An antibody Fv against a Streptococcus mitis mobile element protein

The starting design is an antibody Fv that sets acidic loops against a lysine- and arginine-rich face of a mobile element protein from Streptococcus mitis. All structures and changes in binding here come from computation, and none has been measured.

Target: MLDRFHIVQHMSRAMSCVRVQIMNQFHRKSHEYKAIKRYWKLIQQDSRKLSDKRFYRPTFRMHLANKEILDKLLSYSEDLKHHYHLYDSCFFTFRIRNRINFSGSLRTI

Starting design: VH: QVQLVQSGAEVKKPGASVKVSCKASGYVFTDSVIHWVRQAPGQRLEWMGWIEVKNDQTRYSQKFQDRVTITRDTSTTTAYMELSSLRSEDTAVYYCALESLDDDSDGLAIWGQGTMVTVSS VL: DIVMTQSPDSLAVSLGERATINCKSSQSLREIDVDEDDLAWYQQKPGQPPNLLIYWASTRYSGVPDRFSGSGSGTDFTLTISSLQAEDVAVYYCHQSVSSEATFGGGTKVEIK

Heavy and light chain residues carry the prefixes H: and L:, target residues have none, and numbering is sequential along each chain. In CDR-L1, L:Glu31 through L:Asp35 lie around the helical Tyr39, with salt bridges from L:Asp33 to Arg57 and L:Asp35 to Lys41. CDR-H3 aspartates meet Lys29, Lys37 and Arg38. Arg61, on a strand, rests against H:Val33 and H:Trp50 and pairs with H:Glu99. Each candidate is built on and compared with the best design so far, the template.

The first candidate combines H:Glu99Thr, H:Ser105Asn and L:Glu31Asp, and is predicted to bind more weakly. The pose shifts. Threonine cannot keep the Arg61 salt bridge, the shorter L:Asp31 loses its hydrogen bonds to Tyr39 and Thr59, and H:Asn105 finds no steady partner. Either lost anchor could explain the result.

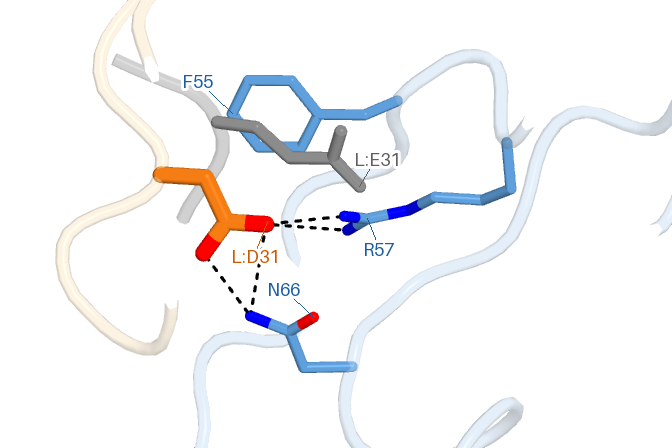
L:Glu31Asp near Phe55, Arg57 and Asn66, with the old binder laid onto the new pose; old side chains are gray, new ones orange and target residues blue. Here and below, any dashes link polar atoms that lie close in one sampled model; only those that persist from model to model count as bonds in the text.

With H:Asp102Glu, L:Ile32Ser and L:Val34Asp, predicted binding is weaker. The complex cannot be placed reliably, so only the old contacts offer clues. H:Asp102 makes a backbone hydrogen bond with Lys29, L:Ile32 packs against Phe55, and L:Val34 against Arg38 and Tyr39. Changing both light chain residues together may remove too much packing.

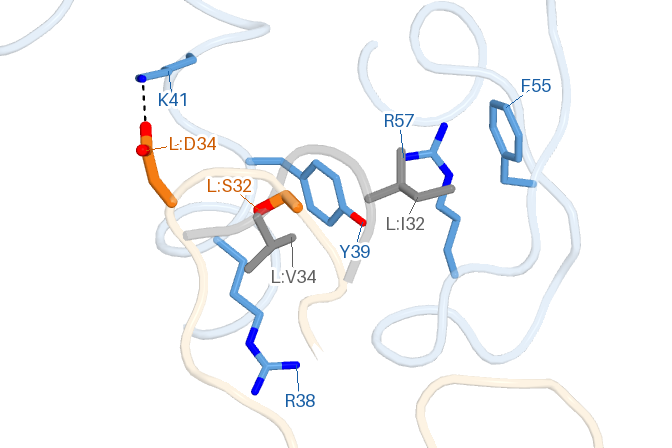
L:Ile32Ser and L:Val34Asp with Arg38, Tyr39, Phe55 and Arg57.

L:Glu31Val, L:Asp33Trp and L:Ser99Leu together are predicted to be strongly deleterious, and leave the pose uncertain. L:Ser99 only grazes Tyr56, but the two acids hydrogen-bond to Tyr39, Thr59 and Asn66 and pair with Arg57. Hydrophobic replacements probably cannot satisfy these polar partners.

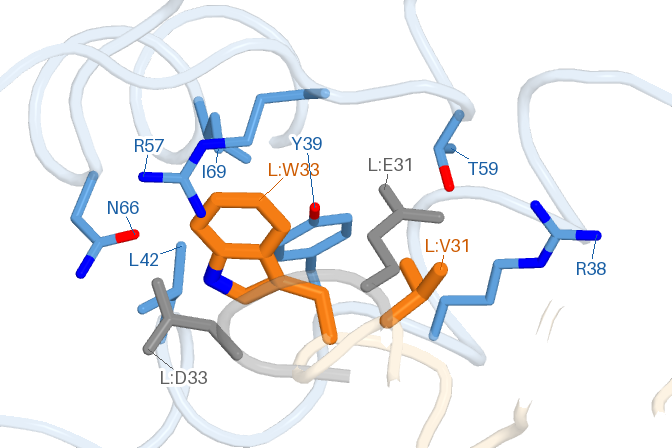
L:Asp33Trp and L:Glu31Val near Tyr39, Arg57 and Asn66, with the variant laid onto the earlier pose.

A candidate carrying H:Asp104Ser, L:Ile32Gln and L:Asp35Leu is expected to be a weaker binder. No dependable pose emerges. It removes the charges that pair with Lys37 and Lys41, a plausible cost against a basic helix, though the change beside Phe55 may contribute.

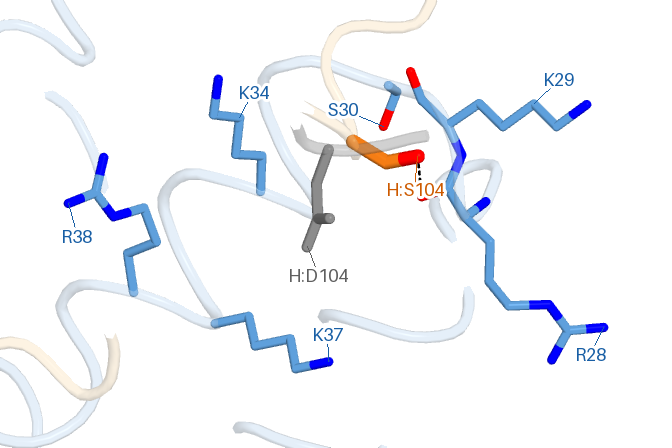
H:Asp104Ser with Lys34, Lys37 and Arg38.

For H:Val33Leu, H:Trp50Leu and L:Val98Leu, predicted binding is much weaker, with no trustworthy pose. In the template, the valine of CDR-H1 and tryptophan of CDR-H2 both pack against Arg61. An indole offers arginine a flat face that leucine lacks, so this pocket is a likelier cause than L:Val98, which only brushes Tyr56 and Pro58.

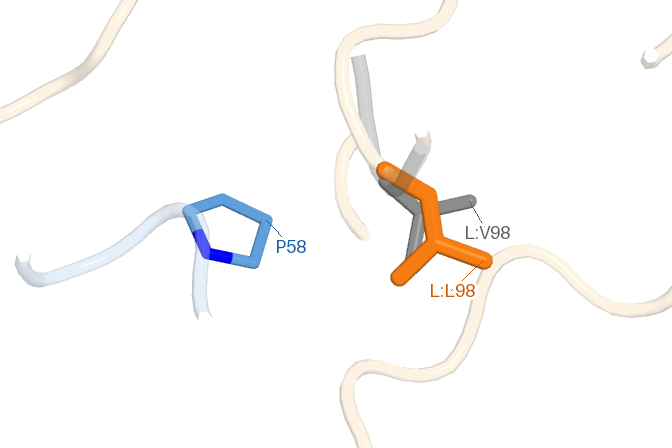
L:Val98Leu beside Pro58.

The combination of L:Ile32Glu, L:Val34Thr and L:Ser100Pro is predicted to be beneficial, and becomes the template. L:Glu32 retains the Phe55 packing and backbone hydrogen bonds to Tyr39 and Arg57. L:Thr34, shaped like valine, still lies against Arg38 and Tyr39, and L:Pro100 against Tyr56. Elsewhere, L:Glu36 gains packing with Arg38 while H:Asp104 loses its backbone bond to it. Extra negative charge or a stiffer CDR-L3 might help, but the contacts do not single out a cause.

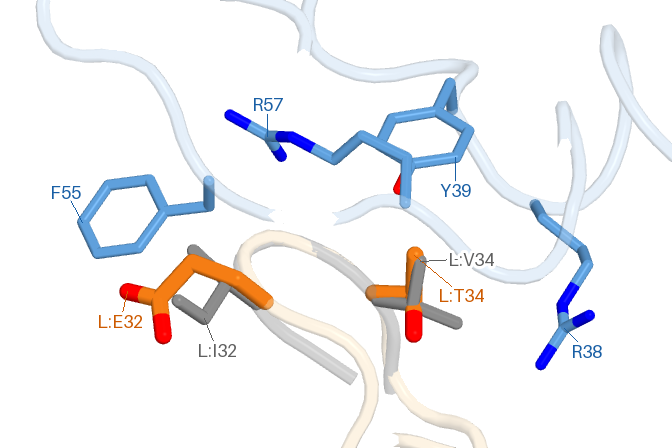
L:Ile32Glu and L:Val34Thr with Arg38, Tyr39, Phe55 and Arg57.

Adding H:Asp102Glu, H:Ala109Ser and L:Asp38Tyr gives stronger predicted binding, and all three are carried forward. H:Glu102 keeps the salt bridge that the aspartate makes with Lys29 in the template, and H:Ser109 has no steady contact. L:Tyr38 trades an Arg38 salt bridge for packing on Pro58, while L:Glu31 turns from Arg38, Pro58 and the Thr59 backbone to pair with Arg57. Aromatic rings pack well on proline, so this rearrangement may supply the gain, though it is not isolated.

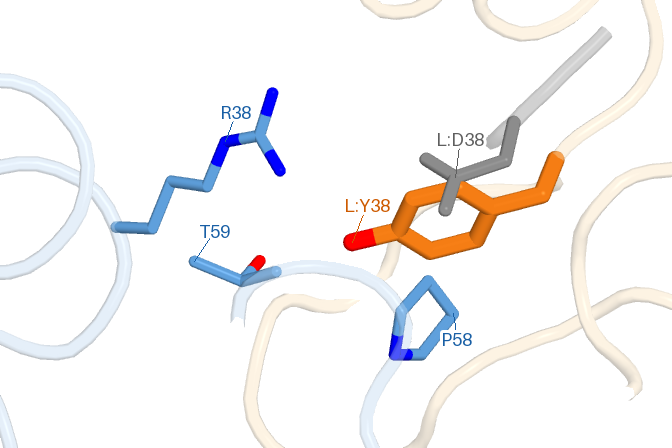
L:Asp38Tyr with Arg38, Pro58 and Thr59.

H:Leu101Trp, H:Asp103Gln and L:Thr34Tyr yield what is expected to be a much weaker binder. The CDR-H3 pair gives up packing on Lys29 and Tyr33 and a salt bridge to Lys37, retaining only glancing contacts. L:Tyr34 touches Tyr39 but loses Arg38, and neighbouring L:Asp33 lets go of Tyr39 and Arg57. The two large rings may be unsettling their loops.

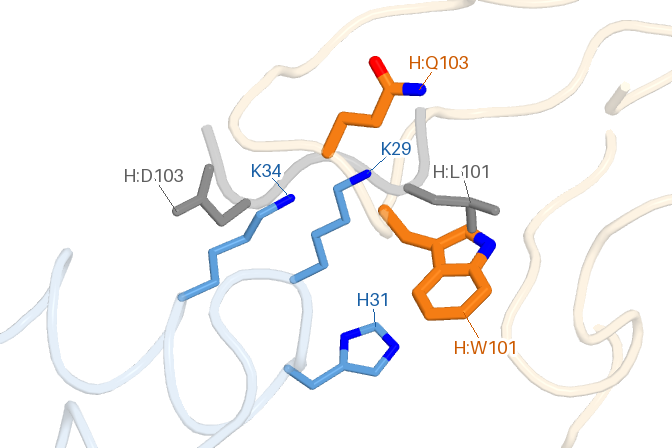
H:Asp103Gln and H:Leu101Trp near Lys29, His31 and Lys34, with the old binder laid onto the new pose.

Pairing H:Asp103Gln with L:Thr34Asp is predicted to be neutral, so the template stays. Glutamine loses the Lys37 salt bridge but packs against Arg28 and Tyr33, and the small L:Asp34 keeps both Arg38 and Tyr39. Unless the two effects cancel, this suggests that the aromatic replacements caused most of the preceding loss.

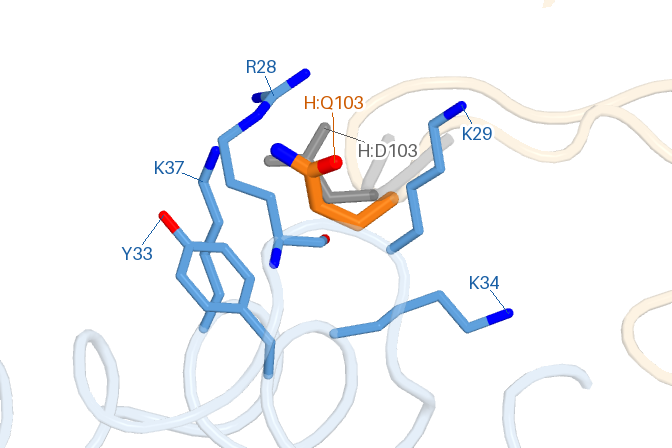
H:Asp103Gln with Arg28, Tyr33 and Lys37.

Predicted binding is far weaker with L:Glu31Asp, L:Asp33Tyr and L:Ser99Gly. L:Tyr33 spreads over Tyr39, Lys41, Leu42, Gln45 and Asn66, hydrogen-bonding to the last two, and position 99 remains marginal. However, both salt bridges to Arg57 disappear, as the shortened L:Asp31 keeps only its Tyr39 hydrogen bond. Broader contact apparently does not repay the loss of charge pairing.

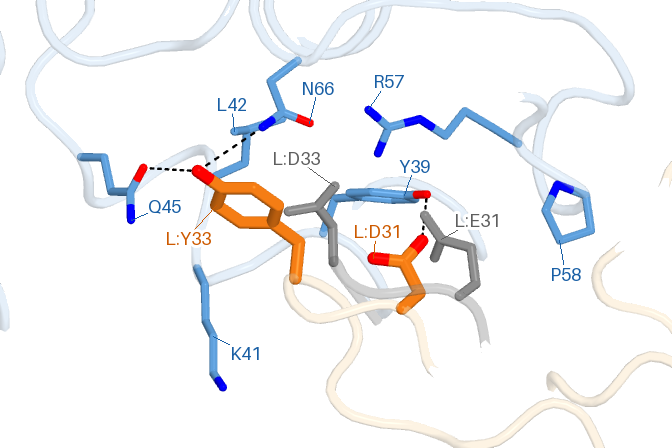
L:Asp33Tyr and L:Glu31Asp with Tyr39, Leu42, Gln45, Arg57 and Asn66.

The set H:Arg59Tyr, L:Thr34Phe and L:Pro100Thr is predicted to be strongly deleterious. Its pose is unresolved. H:Arg59 makes only slight contact with Tyr56 and Arg61, whereas L:Pro100 packs on Tyr56 and L:Thr34 on Arg38 and Tyr39. As with tyrosine, a ring at light chain position 34 may be too bulky, though the proline's loss could also matter.

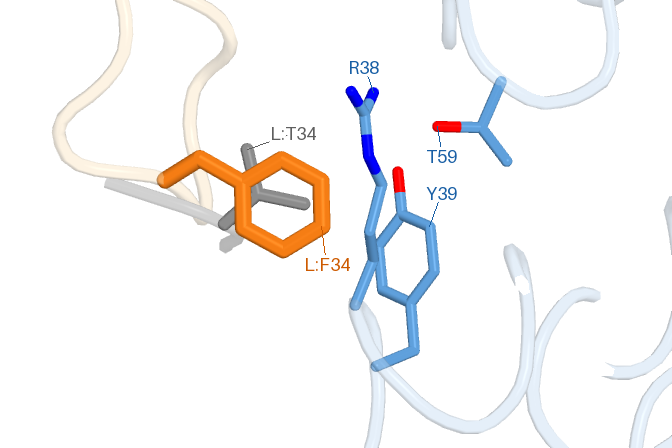
L:Thr34Phe with Arg38, Tyr39 and Thr59.

L:Glu31Thr with L:Thr34Ala is expected to make a far weaker binder, again without a credible pose. Threonine lacks the reach and charge with which glutamate engages Tyr39 and Arg57, and alanine offers less surface to Arg38 and Tyr39. Weakening two neighbouring holds on the same tyrosine could be the problem.

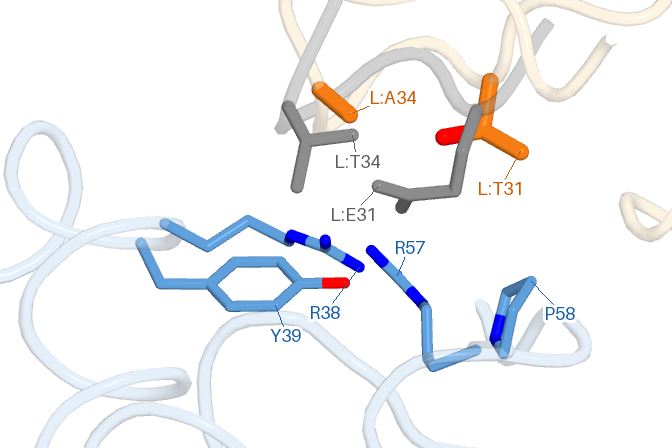
L:Glu31Thr and L:Thr34Ala with Arg38, Tyr39, Arg57 and Pro58.

With H:Ser105Val and L:Glu36Lys, predicted binding is stronger, and this candidate becomes the template. H:Val105 just skims Arg38, and light chain position 36 has no steady partner before or after. H:Asp103 gains a salt bridge to Arg28 while H:Asp106 loses one to Arg38. An indirect effect on loop shape is possible, but the contacts leave the gain unexplained.

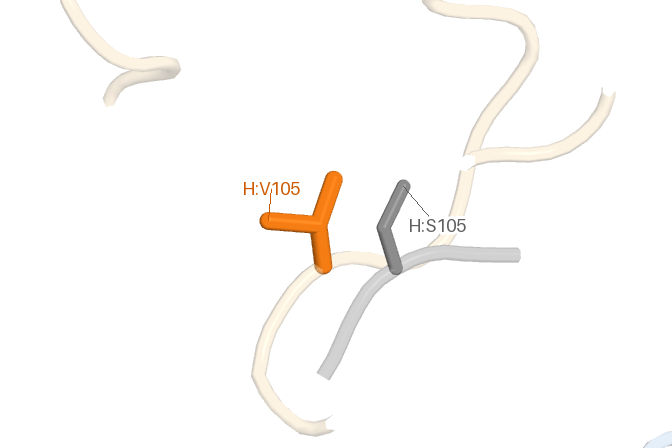
H:Ser105Val, with no target residue close enough to be drawn.

H:Asp106Gln, L:Asp33Tyr and L:Trp56Ala are jointly predicted to be deleterious. The heavy chain aspartate and the CDR-L2 tryptophan have little hold on Arg38 to lose. L:Tyr33 reaches Lys41, Leu42, Gln45, Leu50 and Asn66 but abandons Tyr39 and Arg57. Although L:Glu32 gains a hydrogen bond to Asn66 and L:Asp35 packs on Lys41, the missing salt bridge again seems costly.

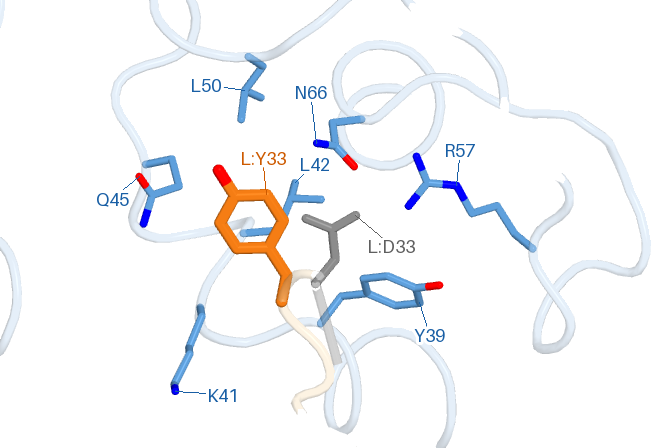
L:Asp33Tyr with Tyr39, Lys41, Leu42, Arg57 and Asn66.

Combining H:Glu52Tyr, H:Asp103Lys and L:Glu31Asp makes predicted binding much weaker, and no pose can be trusted. In the template these acids pair with Arg61, with Arg28 and Lys37, and with Arg57, respectively. One charge is removed, one reversed and one drawn back, so several anchors probably suffer together.

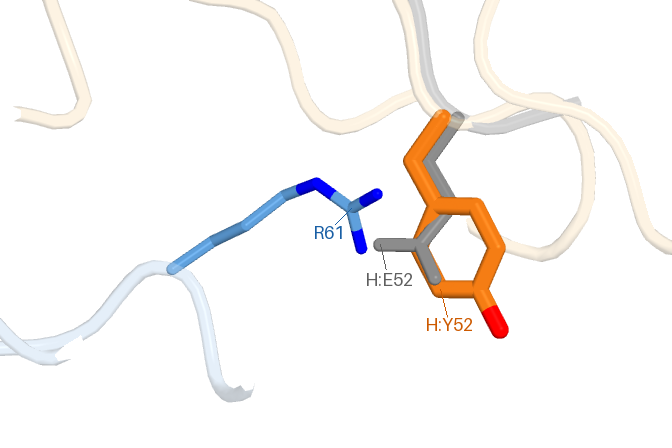
H:Glu52Tyr beside Arg61, with the variant laid onto the earlier pose.

The candidate with H:Asp106His, L:Asp33Asn and L:Val98Gly is expected to be a weaker binder. H:His106 gains packing on Tyr56 and Pro58, and L:Gly98 a backbone hydrogen bond to Lys53. Asparagine packs on Tyr39 and Leu42 but loses the bonds to Arg57 and Asn66, hinting that aspartate's charge matters as well as its size. H:Asp103 also loses Tyr33 and Lys37, which clouds the attribution.

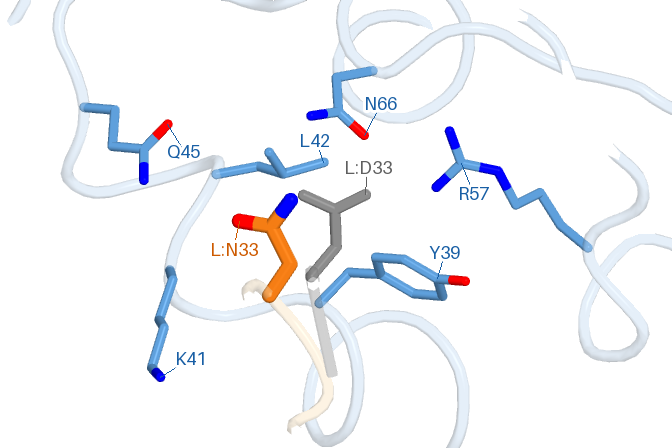
L:Asp33Asn with Tyr39, Leu42, Arg57 and Asn66.

The best design overall carries H:Asp102Glu, H:Ser105Val, H:Ala109Ser, L:Ile32Glu, L:Val34Thr, L:Glu36Lys, L:Asp38Tyr and L:Ser100Pro. It is predicted to bind much more strongly than the starting design, and its interface is modelled with confidence.

Final design: VH: QVQLVQSGAEVKKPGASVKVSCKASGYVFTDSVIHWVRQAPGQRLEWMGWIEVKNDQTRYSQKFQDRVTITRDTSTTTAYMELSSLRSEDTAVYYCALESLEDDVDGLSIWGQGTMVTVSS VL: DIVMTQSPDSLAVSLGERATINCKSSQSLREEDTDKDYLAWYQQKPGQPPNLLIYWASTRYSGVPDRFSGSGSGTDFTLTISSLQAEDVAVYYCHQSVSPEATFGGGTKVEIK

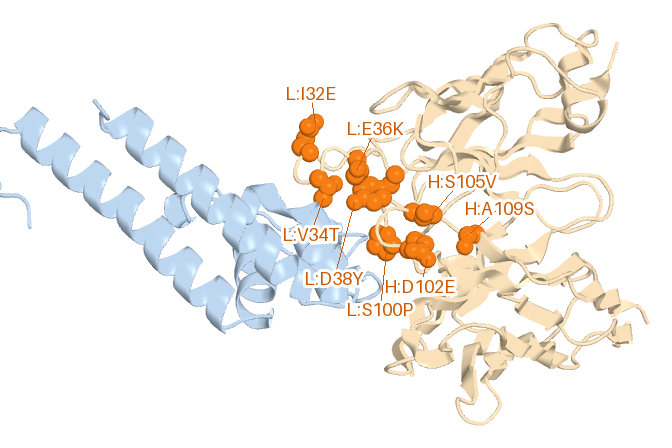
The whole final complex, with the target pale blue, the binder pale orange and side chains that differ from the start as orange spheres.

Against this target, the predictions favor precisely placed acids with close packing beside them. CDR-L1 does best with glutamate at L:31 and aspartate at L:33, both engaging Tyr39 and Arg57, and it keeps L:Asp35 for Lys41. Position L:34 suits a compact side chain such as threonine, valine or aspartate against Arg38 and Tyr39, while L:Tyr38 and L:Pro100 cover Pro58 and Tyr56. On the heavy chain, H:Val33 and H:Trp50 cradle Arg61, with H:Glu52 and H:Glu99 balancing its charge. H:Asp103 and H:Asp104 serve the Arg28 and Lys37 patch, although glutamine appears tolerable at H:103.

The predictions disfavor shortening or neutralizing L:Glu31, replacing L:Asp33 even for broader contact, putting a ring at L:34, disturbing the Arg61 pocket, and facing the basic patch with lysine. Since every candidate changes several residues at once, these preferences are inferences from combinations, and they are firmest at L:31 and L:33, where varied replacements consistently accompany weaker predicted binding.